The surface covered by this nanobody is a set of strands and adjoining loops on a DUF1508 domain-containing protein from Actinophytocola, where nonpolar side chains lie among aspartates and arginines. All structures and binding outcomes described here are predicted, and none has been measured.

Target sequence: MTPRFRFRRLPDGTIGWMLLGGNNRLIGMAATGSPTPAKAVSGAERAREVVATADITFMVADDRLWYWRIHDAGVLIAVSASGFARRLDALRAAKRFIRAATTAHVQLGVVTVPDRVRERPGPSRTGTR

Starting nanobody sequence: QVQLQESGGGLVQAGGSLRLSCAASGTILSFLITGWYRQAPGKERELVAGIQLDGSTNYADSVKSRFTISRDNAKNTVYLQMNSLKPEDTAVYYCAAIPLGDNGRDYWGQGTQVTVSS

Predicted structure:
Amino acid sequence: MTPRFRFRRLPDGTIGWMLLGGNNRLIGMAATGSPTPAKAVSGAERAREVVATADITFMVADDRLWYWRIHDAGVLIAVSASGFARRLDALRAAKRFIRAATTAHVQLGVVTVPDRVRERPGPSRTGTR
Amino acid sequence: QVQLQESGGGLVQAGGSLRLSCAASGTILSFLITGWYRQAPGKERELVAGIQLDGSTNYADSVKSRFTISRDNAKNTVYLQMNSLKPEDTAVYYCAAIPLGDNGRDYWGQGTQVTVSS
Repeated sequence: MTPRFRFRRLPDGTIGWMLLGGNNRLIGMAATGSPTPAKAVSGAERAREVVATADITFMVADDRLWYWRIHDAGVLIAVSASGFARRLDALRAAKRFIRAATTAHVQLGVVTVPDRVRERPGPSRTGTR
Repeated sequence: QVQLQESGGGLVQAGGSLRLSCAASGTILSFLITGWYRQAPGKERELVAGIQLDGSTNYADSVKSRFTISRDNAKNTVYLQMNSLKPEDTAVYYCAAIPLGDNGRDYWGQGTQVTVSS
């Protein structure tokens, strides 16, 4: 399956892109959302154009996992979907993201997550979803 | 599993202030993107304010200049400072967030009641 950008509404009301790999797994996502679907699509297209020359940085979060981040001219544009036990694994994942993004097609349509306030975050809540 | 919990709600007179907090529990993750929503009885939930990883913010027109969203990454907490409160701000306030590294999954809190008396 060819890598693809998908779009969804984010918790701050903006629309973000997500890059799915050829194995249909989420590889990385936009660091920031866009105010409209059209701008989110343009953002994904720009990411596709620039990631091959982008800078890769890393952070270790409180969960002790490594996360890659990708910057275009100092601007954070993409972040890893998952954390990694080792920095080398995060680096390999960032390179996989770059390769997938440069060949990805745009999958039109915004996936609308049901935005109800009672939507459950997990099994420990009484919300619905 | 990440859970979000709001706090800081209560009863306040018009013109007063409250600060809401949204904190993650369980495995501690940095928030990537966070939003505050509110829902009054019989009305649809509406976005109030949002903050992105780069610190950029957005606000509903009805709360602009009165409410401020902010984030403390050391405490993994997002705040909503609400000033100059009006009776029409009365609602249950919810936070929603995508934490870093949880495959883009978003989470919602249970909500905290804010009541503004005239």

Numbering is sequential along each chain, with no antibody scheme, and residues belong to the nanobody unless marked as the target's. Each mutant is built on and compared with the reference, the best design so far, initially the starting sequence.

The first mutation, p.Gly50Arg, replaces a CDR2 glycine that grazes target Asp12. The variant shows sharply reduced predicted binding. No reliable bound arrangement emerges, which suggests that there is too little room for arginine, even though its charge complements the aspartate.

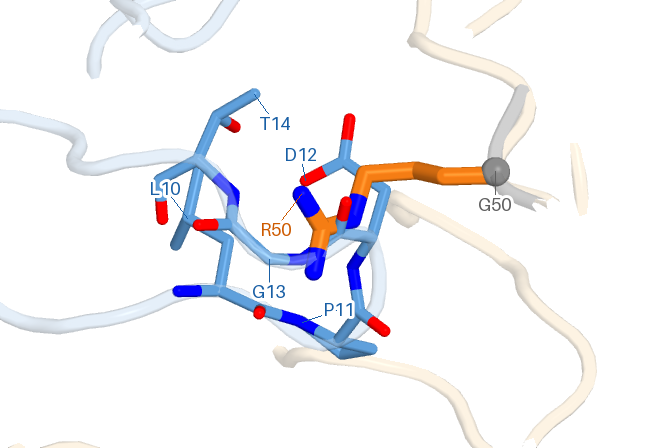
Close-up of p.Gly50Arg laid onto the reference pose, with the old residue in gray, the new side chain in orange and target Leu10 to Thr14 in blue. Dashes in these pictures mark polar contacts in a single prediction; only those that persist from model to model count as bonds in the text.

At the same glycine beside target Asp12, p.Gly50Asn introduces a smaller, neutral amide. This is flagged as a large predicted affinity loss. The nanobody again cannot be placed with confidence, so the likely problem is added volume or the loss of glycine's backbone freedom.

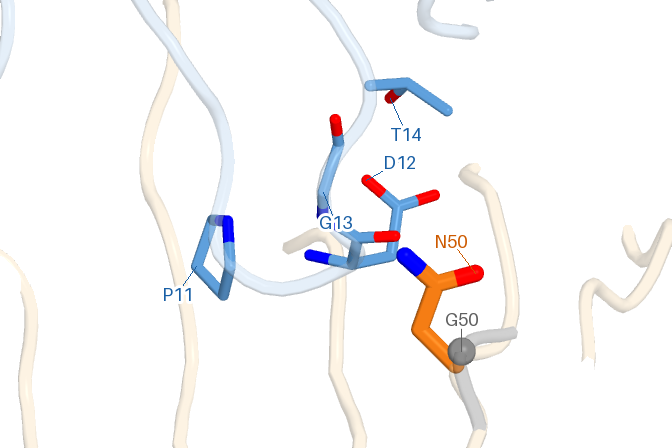
The p.Gly50Asn mutant on the reference pose, with target Pro11 to Thr14.

In CDR2, p.Gln52Leu replaces a glutamine that rests against target Thr32 and hydrogen-bonds to target Asp12 and the backbone of target Gly33. Evaluated computationally, the mutation hurts binding severely. The complex is left without a dependable pose. Leucine is similar in size, but its side chain cannot form hydrogen bonds, so those bonds probably help anchor the loop.

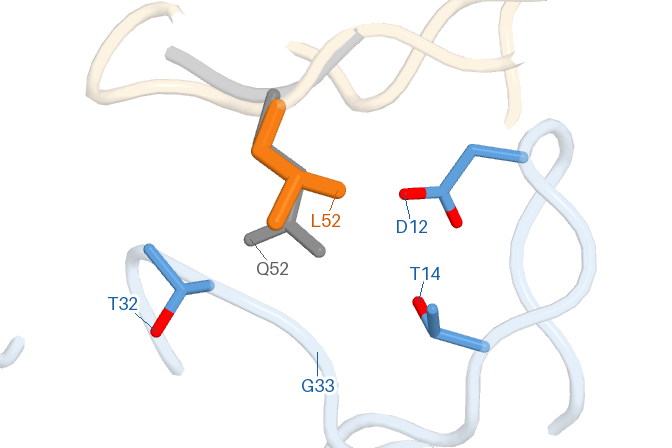
The p.Gln52Leu mutant on the reference pose, with target Asp12, Thr14, Thr32 and Gly33.

The next mutant pairs p.Gln52Leu with p.Thr34Met, at a CDR1 threonine in marginal contact with target Pro11 and Asp12. It shows far weaker modelled binding. Its placement is also unresolved, and since the glutamine substitution does that alone, the effect of methionine cannot be judged.

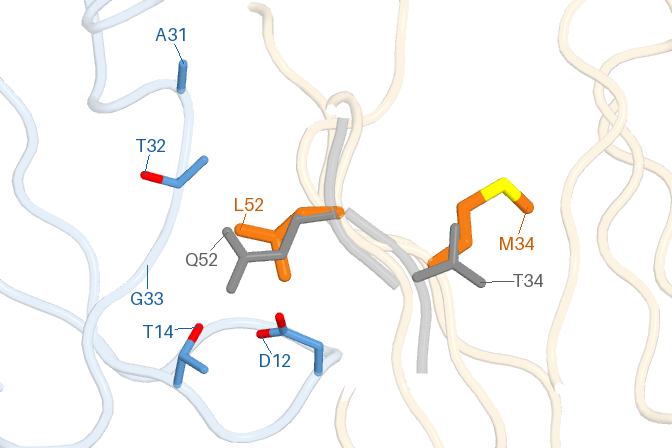
Mutations p.Gln52Leu and p.Thr34Met on the reference pose, with target Asp12, Thr14 and Ala31 to Gly33.

In CDR3, p.Tyr107Asp puts a small acid in place of a tyrosine that has no consistent contact with the target. The prediction flags a large affinity loss. No trustworthy pose is found, and direct contacts do not explain why. The aromatic ring may support the conformation of CDR3, whose neighbouring Asp106 forms a salt bridge with target Arg8.

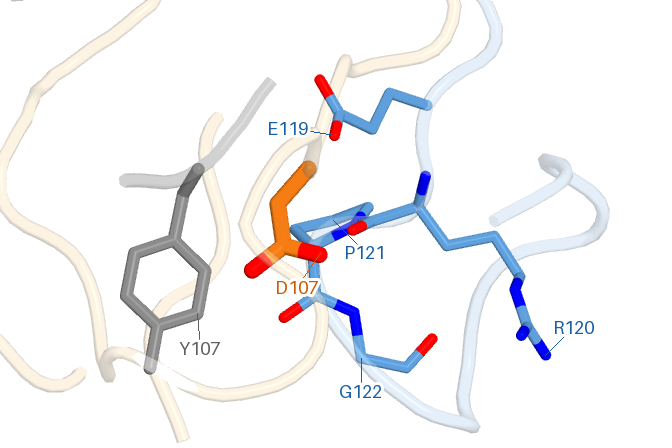
The p.Tyr107Asp mutant on the reference pose, with target Glu119 to Gly122.

The single mutation p.Thr34Asn changes the CDR1 threonine at the fringe of target Pro11 and Asp12. On evaluation, it hurts predicted binding. Asparagine keeps the same faint contacts and Ile33 gains packing against target Pro11, so the interface offers no clear cause. A more polar side chain lacking threonine's β-branch may suit the local fold less well.

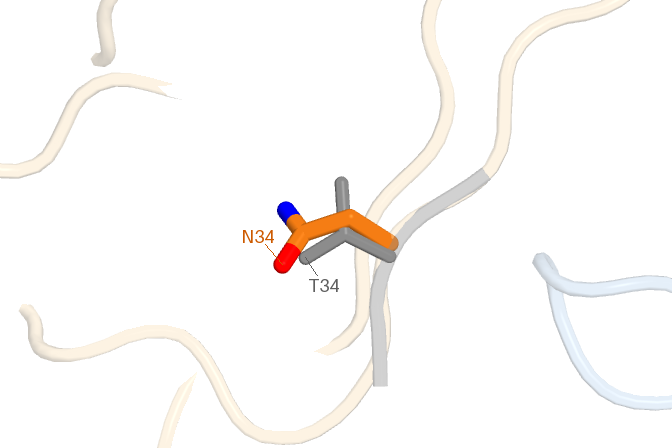
Close-up of p.Thr34Asn, with no target residue near enough to draw.

With p.Asp106Glu, the CDR3 acid that pairs with target Arg8 grows by one methylene group. The variant shows improved predicted binding and becomes the reference. Glu106 retains the salt bridge and also packs against target Pro11, as Ile33 now does. The longer side chain probably adds nonpolar contact while keeping its carboxylate within reach of the arginine. The gain comes despite a potentially repulsive approach of Arg105 to target Arg116.

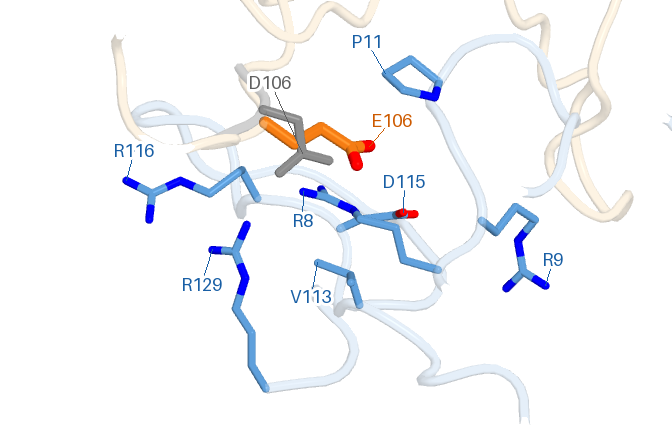
Close-up of p.Asp106Glu, with target residues including Arg8, Pro11 and Arg116.

On this background, p.Ser30Gly removes a CDR1 side chain that makes no lasting target contact. It is flagged as a predicted affinity gain and is carried forward with Glu106. Gly30 does not engage the target either, but adjacent Leu29 now lies against target Ala61 and Tyr67, while Leu100 loses its packing on that tyrosine. Glycine may allow a backbone conformation that brings Leu29 onto this nonpolar patch.

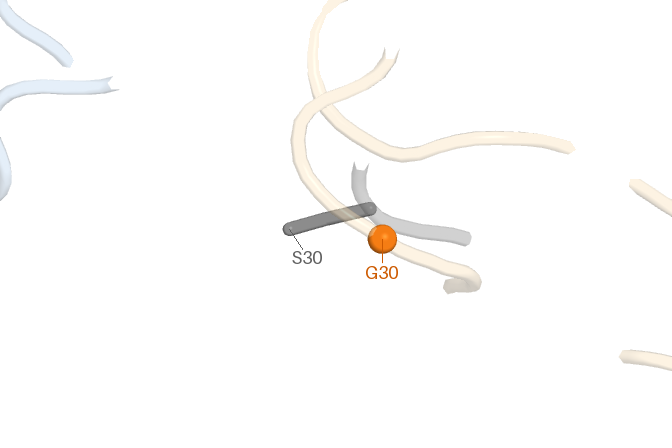
Close-up of p.Ser30Gly, with no target residue within drawing distance.

Also in CDR1, p.Ile33Val and p.Thr34Val are made together. Ile33 sits against target Leu10, Pro11 and Asp12, whereas Thr34 only brushes target Asp12. In the computed evaluation the pair helps binding, and both mutations join the reference. Val33 keeps the isoleucine's partners, Val34 lightly touches target Pro11 and Asp12, and Leu29 extends its packing to target Met59. Unlike asparagine, valine at position 34 preserves threonine's branched shape while removing polarity, which may help seat CDR1, but neither mutation can be credited separately.

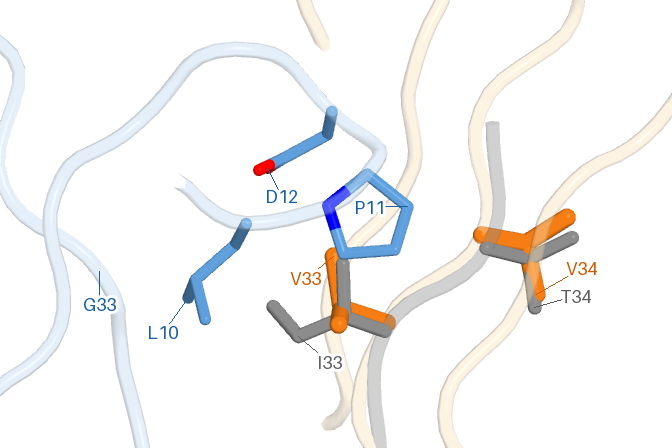
Close-up of p.Ile33Val and p.Thr34Val, with target Leu10, Pro11, Asp12 and Gly33.

Another mutant combines p.Gly35Glu in CDR1 with p.Asn58Tyr in CDR2. In the reference, Gly35 skims target Pro11 and Asp12, and Asn58 skims target Asp12 and Thr14. The variant shows greatly reduced predicted binding. It has no well-defined position on the target. Both mutations add bulk around the same target loop, and the glutamate may also repel target Asp12, so either or both could be responsible.

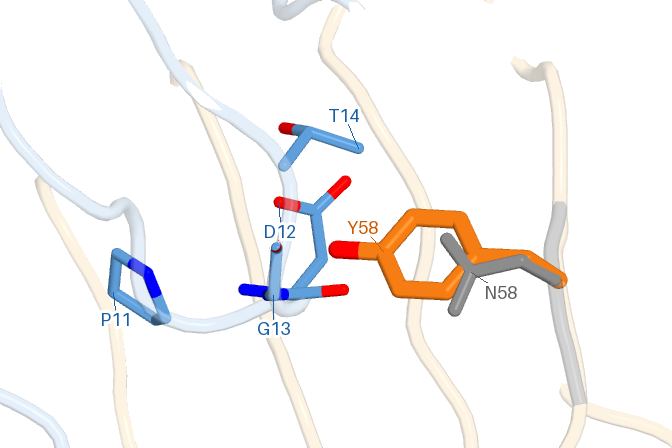
The p.Asn58Tyr mutation on the reference pose, with target Pro11 to Thr14.

The mutation p.Arg105Glu reverses the charge of a CDR3 residue with no stable partner on the target. It is flagged as making little difference to predicted affinity, and the reference keeps arginine. Glu105 likewise finds no partner, suggesting that charge here matters little despite the earlier approach to target Arg116.

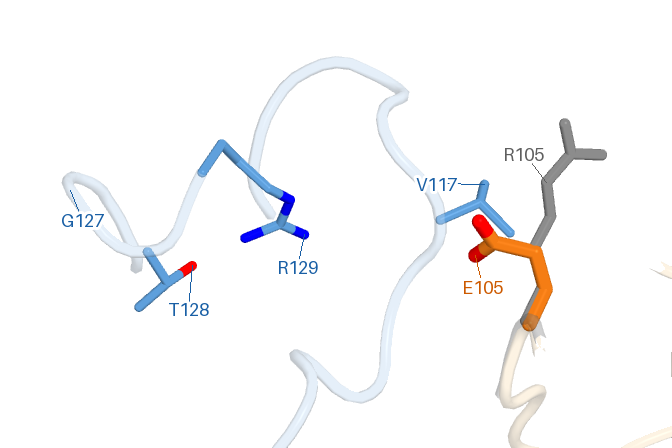
Close-up of p.Arg105Glu, with target Val117 and Gly127 to Arg129.

Near the start of CDR3, p.Ala97Val enlarges an alanine that just reaches target Pro11. When evaluated, it neither helps nor hurts modelled binding appreciably and is not retained. Valine's contact with the proline is equally slight, so its extra methyl groups appear to be accommodated without adding useful packing.

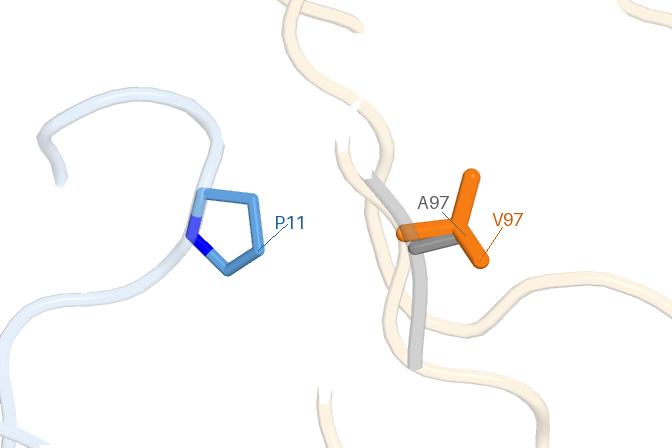
Close-up of p.Ala97Val, with target Pro11.

Further along CDR3, p.Leu100Pro is combined with p.Gly104Val. Leu100 rests on target Val79, and the Gly104 backbone hydrogen-bonds to target Arg8. The variant shows much poorer predicted binding. Val104 keeps the hydrogen bond, but the nanobody shifts, and Pro100 makes only glancing contact with target Tyr67 and Ala81. Leu53 picks up target Val79 and Ile98 meets target Arg8, while Leu29 loses its packing on target Met59 and Ala61, as does Leu32 on target Ala31. Both mutations restrict the backbone, so either may reshape CDR3 at the expense of CDR1 contacts.

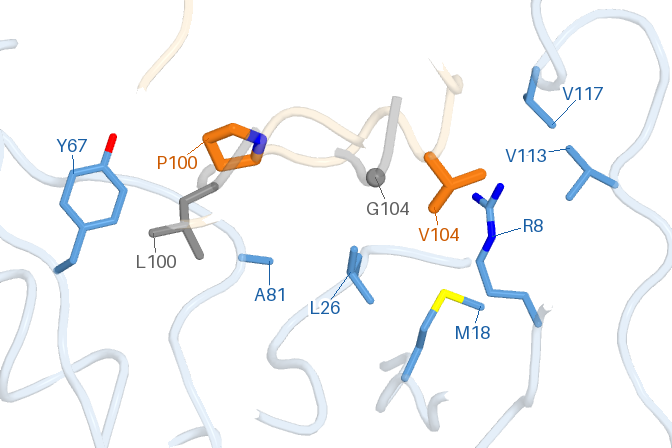
Mutations p.Leu100Pro and p.Gly104Val, with the reference laid onto the new pose and target residues including Arg8, Tyr67 and Ala81.

The pair p.Ala96Ile and p.Gly101Lys alters an alanine in light contact with target Pro11 and a glycine that skirts target Tyr67 and Ser80 to Gly83. The prediction flags an affinity loss. Ile96 now packs against target Pro11 and Lys101 against target Tyr67, but the backbone hydrogen bond between Asp102 and target Ala81 disappears, along with the salt bridge from Glu106 to target Arg8. Bulk at one or both sites probably displaces polar interactions worth more than the added packing.

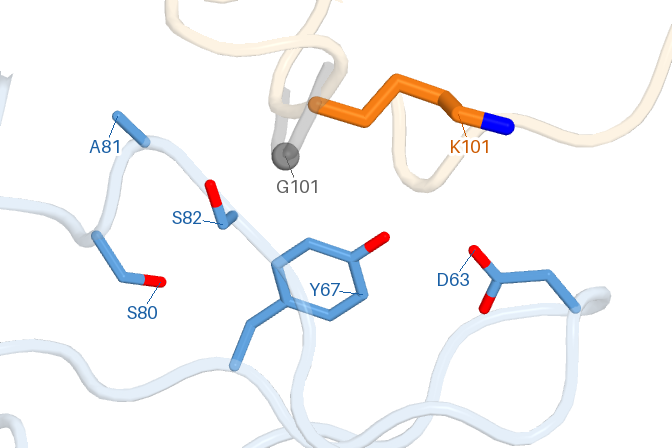
Close-up of p.Gly101Lys, with target Asp63, Tyr67 and Ser80 to Ser82.

With p.Gly50Lys, a flexible, positively charged side chain replaces the CDR2 glycine bordering target Asp12. Evaluation predicts that it hurts binding badly. No convincing bound pose remains, as with arginine and asparagine, consistent with a site that needs glycine's small size or conformational freedom.

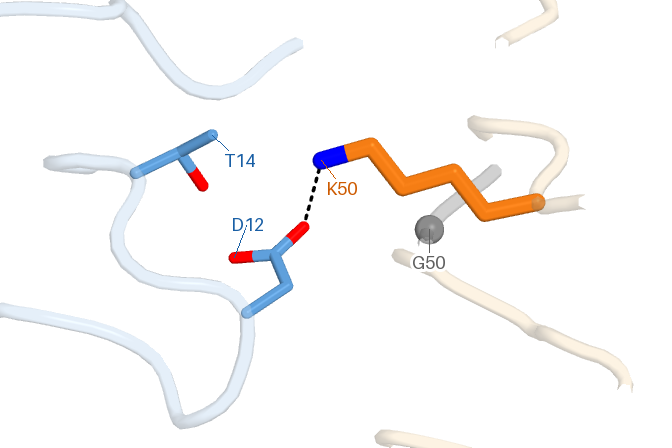
Close-up of p.Gly50Lys, with target Asp12 and Thr14.

The best design of the series carries p.Ser30Gly, p.Ile33Val, p.Thr34Val and p.Asp106Glu. Its predicted binding is far better than that of the starting nanobody, and its interface is modelled with confidence.

Final nanobody sequence: QVQLQESGGGLVQAGGSLRLSCAASGTILGFLVVGWYRQAPGKERELVAGIQLDGSTNYADSVKSRFTISRDNAKNTVYLQMNSLKPEDTAVYYCAAIPLGDNGREYWGQGTQVTVSS

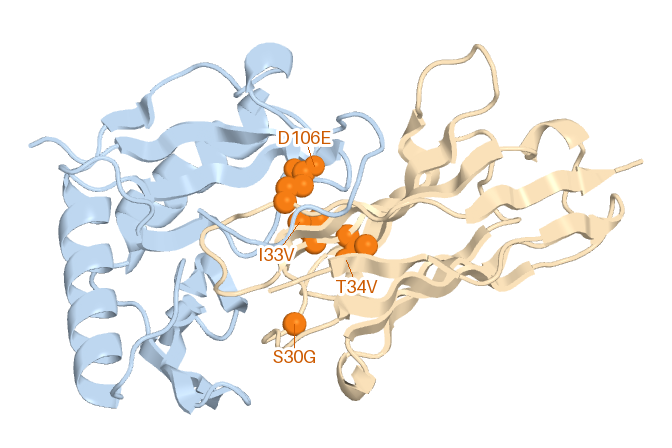
The whole final complex, with the target in pale blue, the nanobody in pale orange and the side chains that differ from the start as orange spheres.

Overall, the predictions favor a binder that fits closely around target Pro11 and Asp12, using Val33, Ile98 and the framework residues Tyr37 and Leu47. Around this core they favor a hydrogen-bonding glutamine at position 52 for target Asp12 and Gly33, and glutamate over aspartate at 106 for target Arg8 and Pro11. Nonpolar side chains extend the interface, with Leu29 on target Met59, Ala61 and Tyr67, Leu32 on target Met29 and Ala31, and Leu100 on target Val79. Glycine at 30 and the valine pair at 33 and 34 appear to support the Leu29 contacts, while the backbone of residues 102 to 104 hydrogen-bonds to target Ala81 and Arg8.

The predictions tolerate valine at 97 and glutamate at 105. They disfavor replacing Gly50, even with a complementary charge, as well as leucine at 52, asparagine at 34 and aspartate at 107. On the evidence of paired mutations only, they also argue against added bulk at 35 and 58 or at 96 and 101, and against constraining the CDR3 backbone at 100 and 104.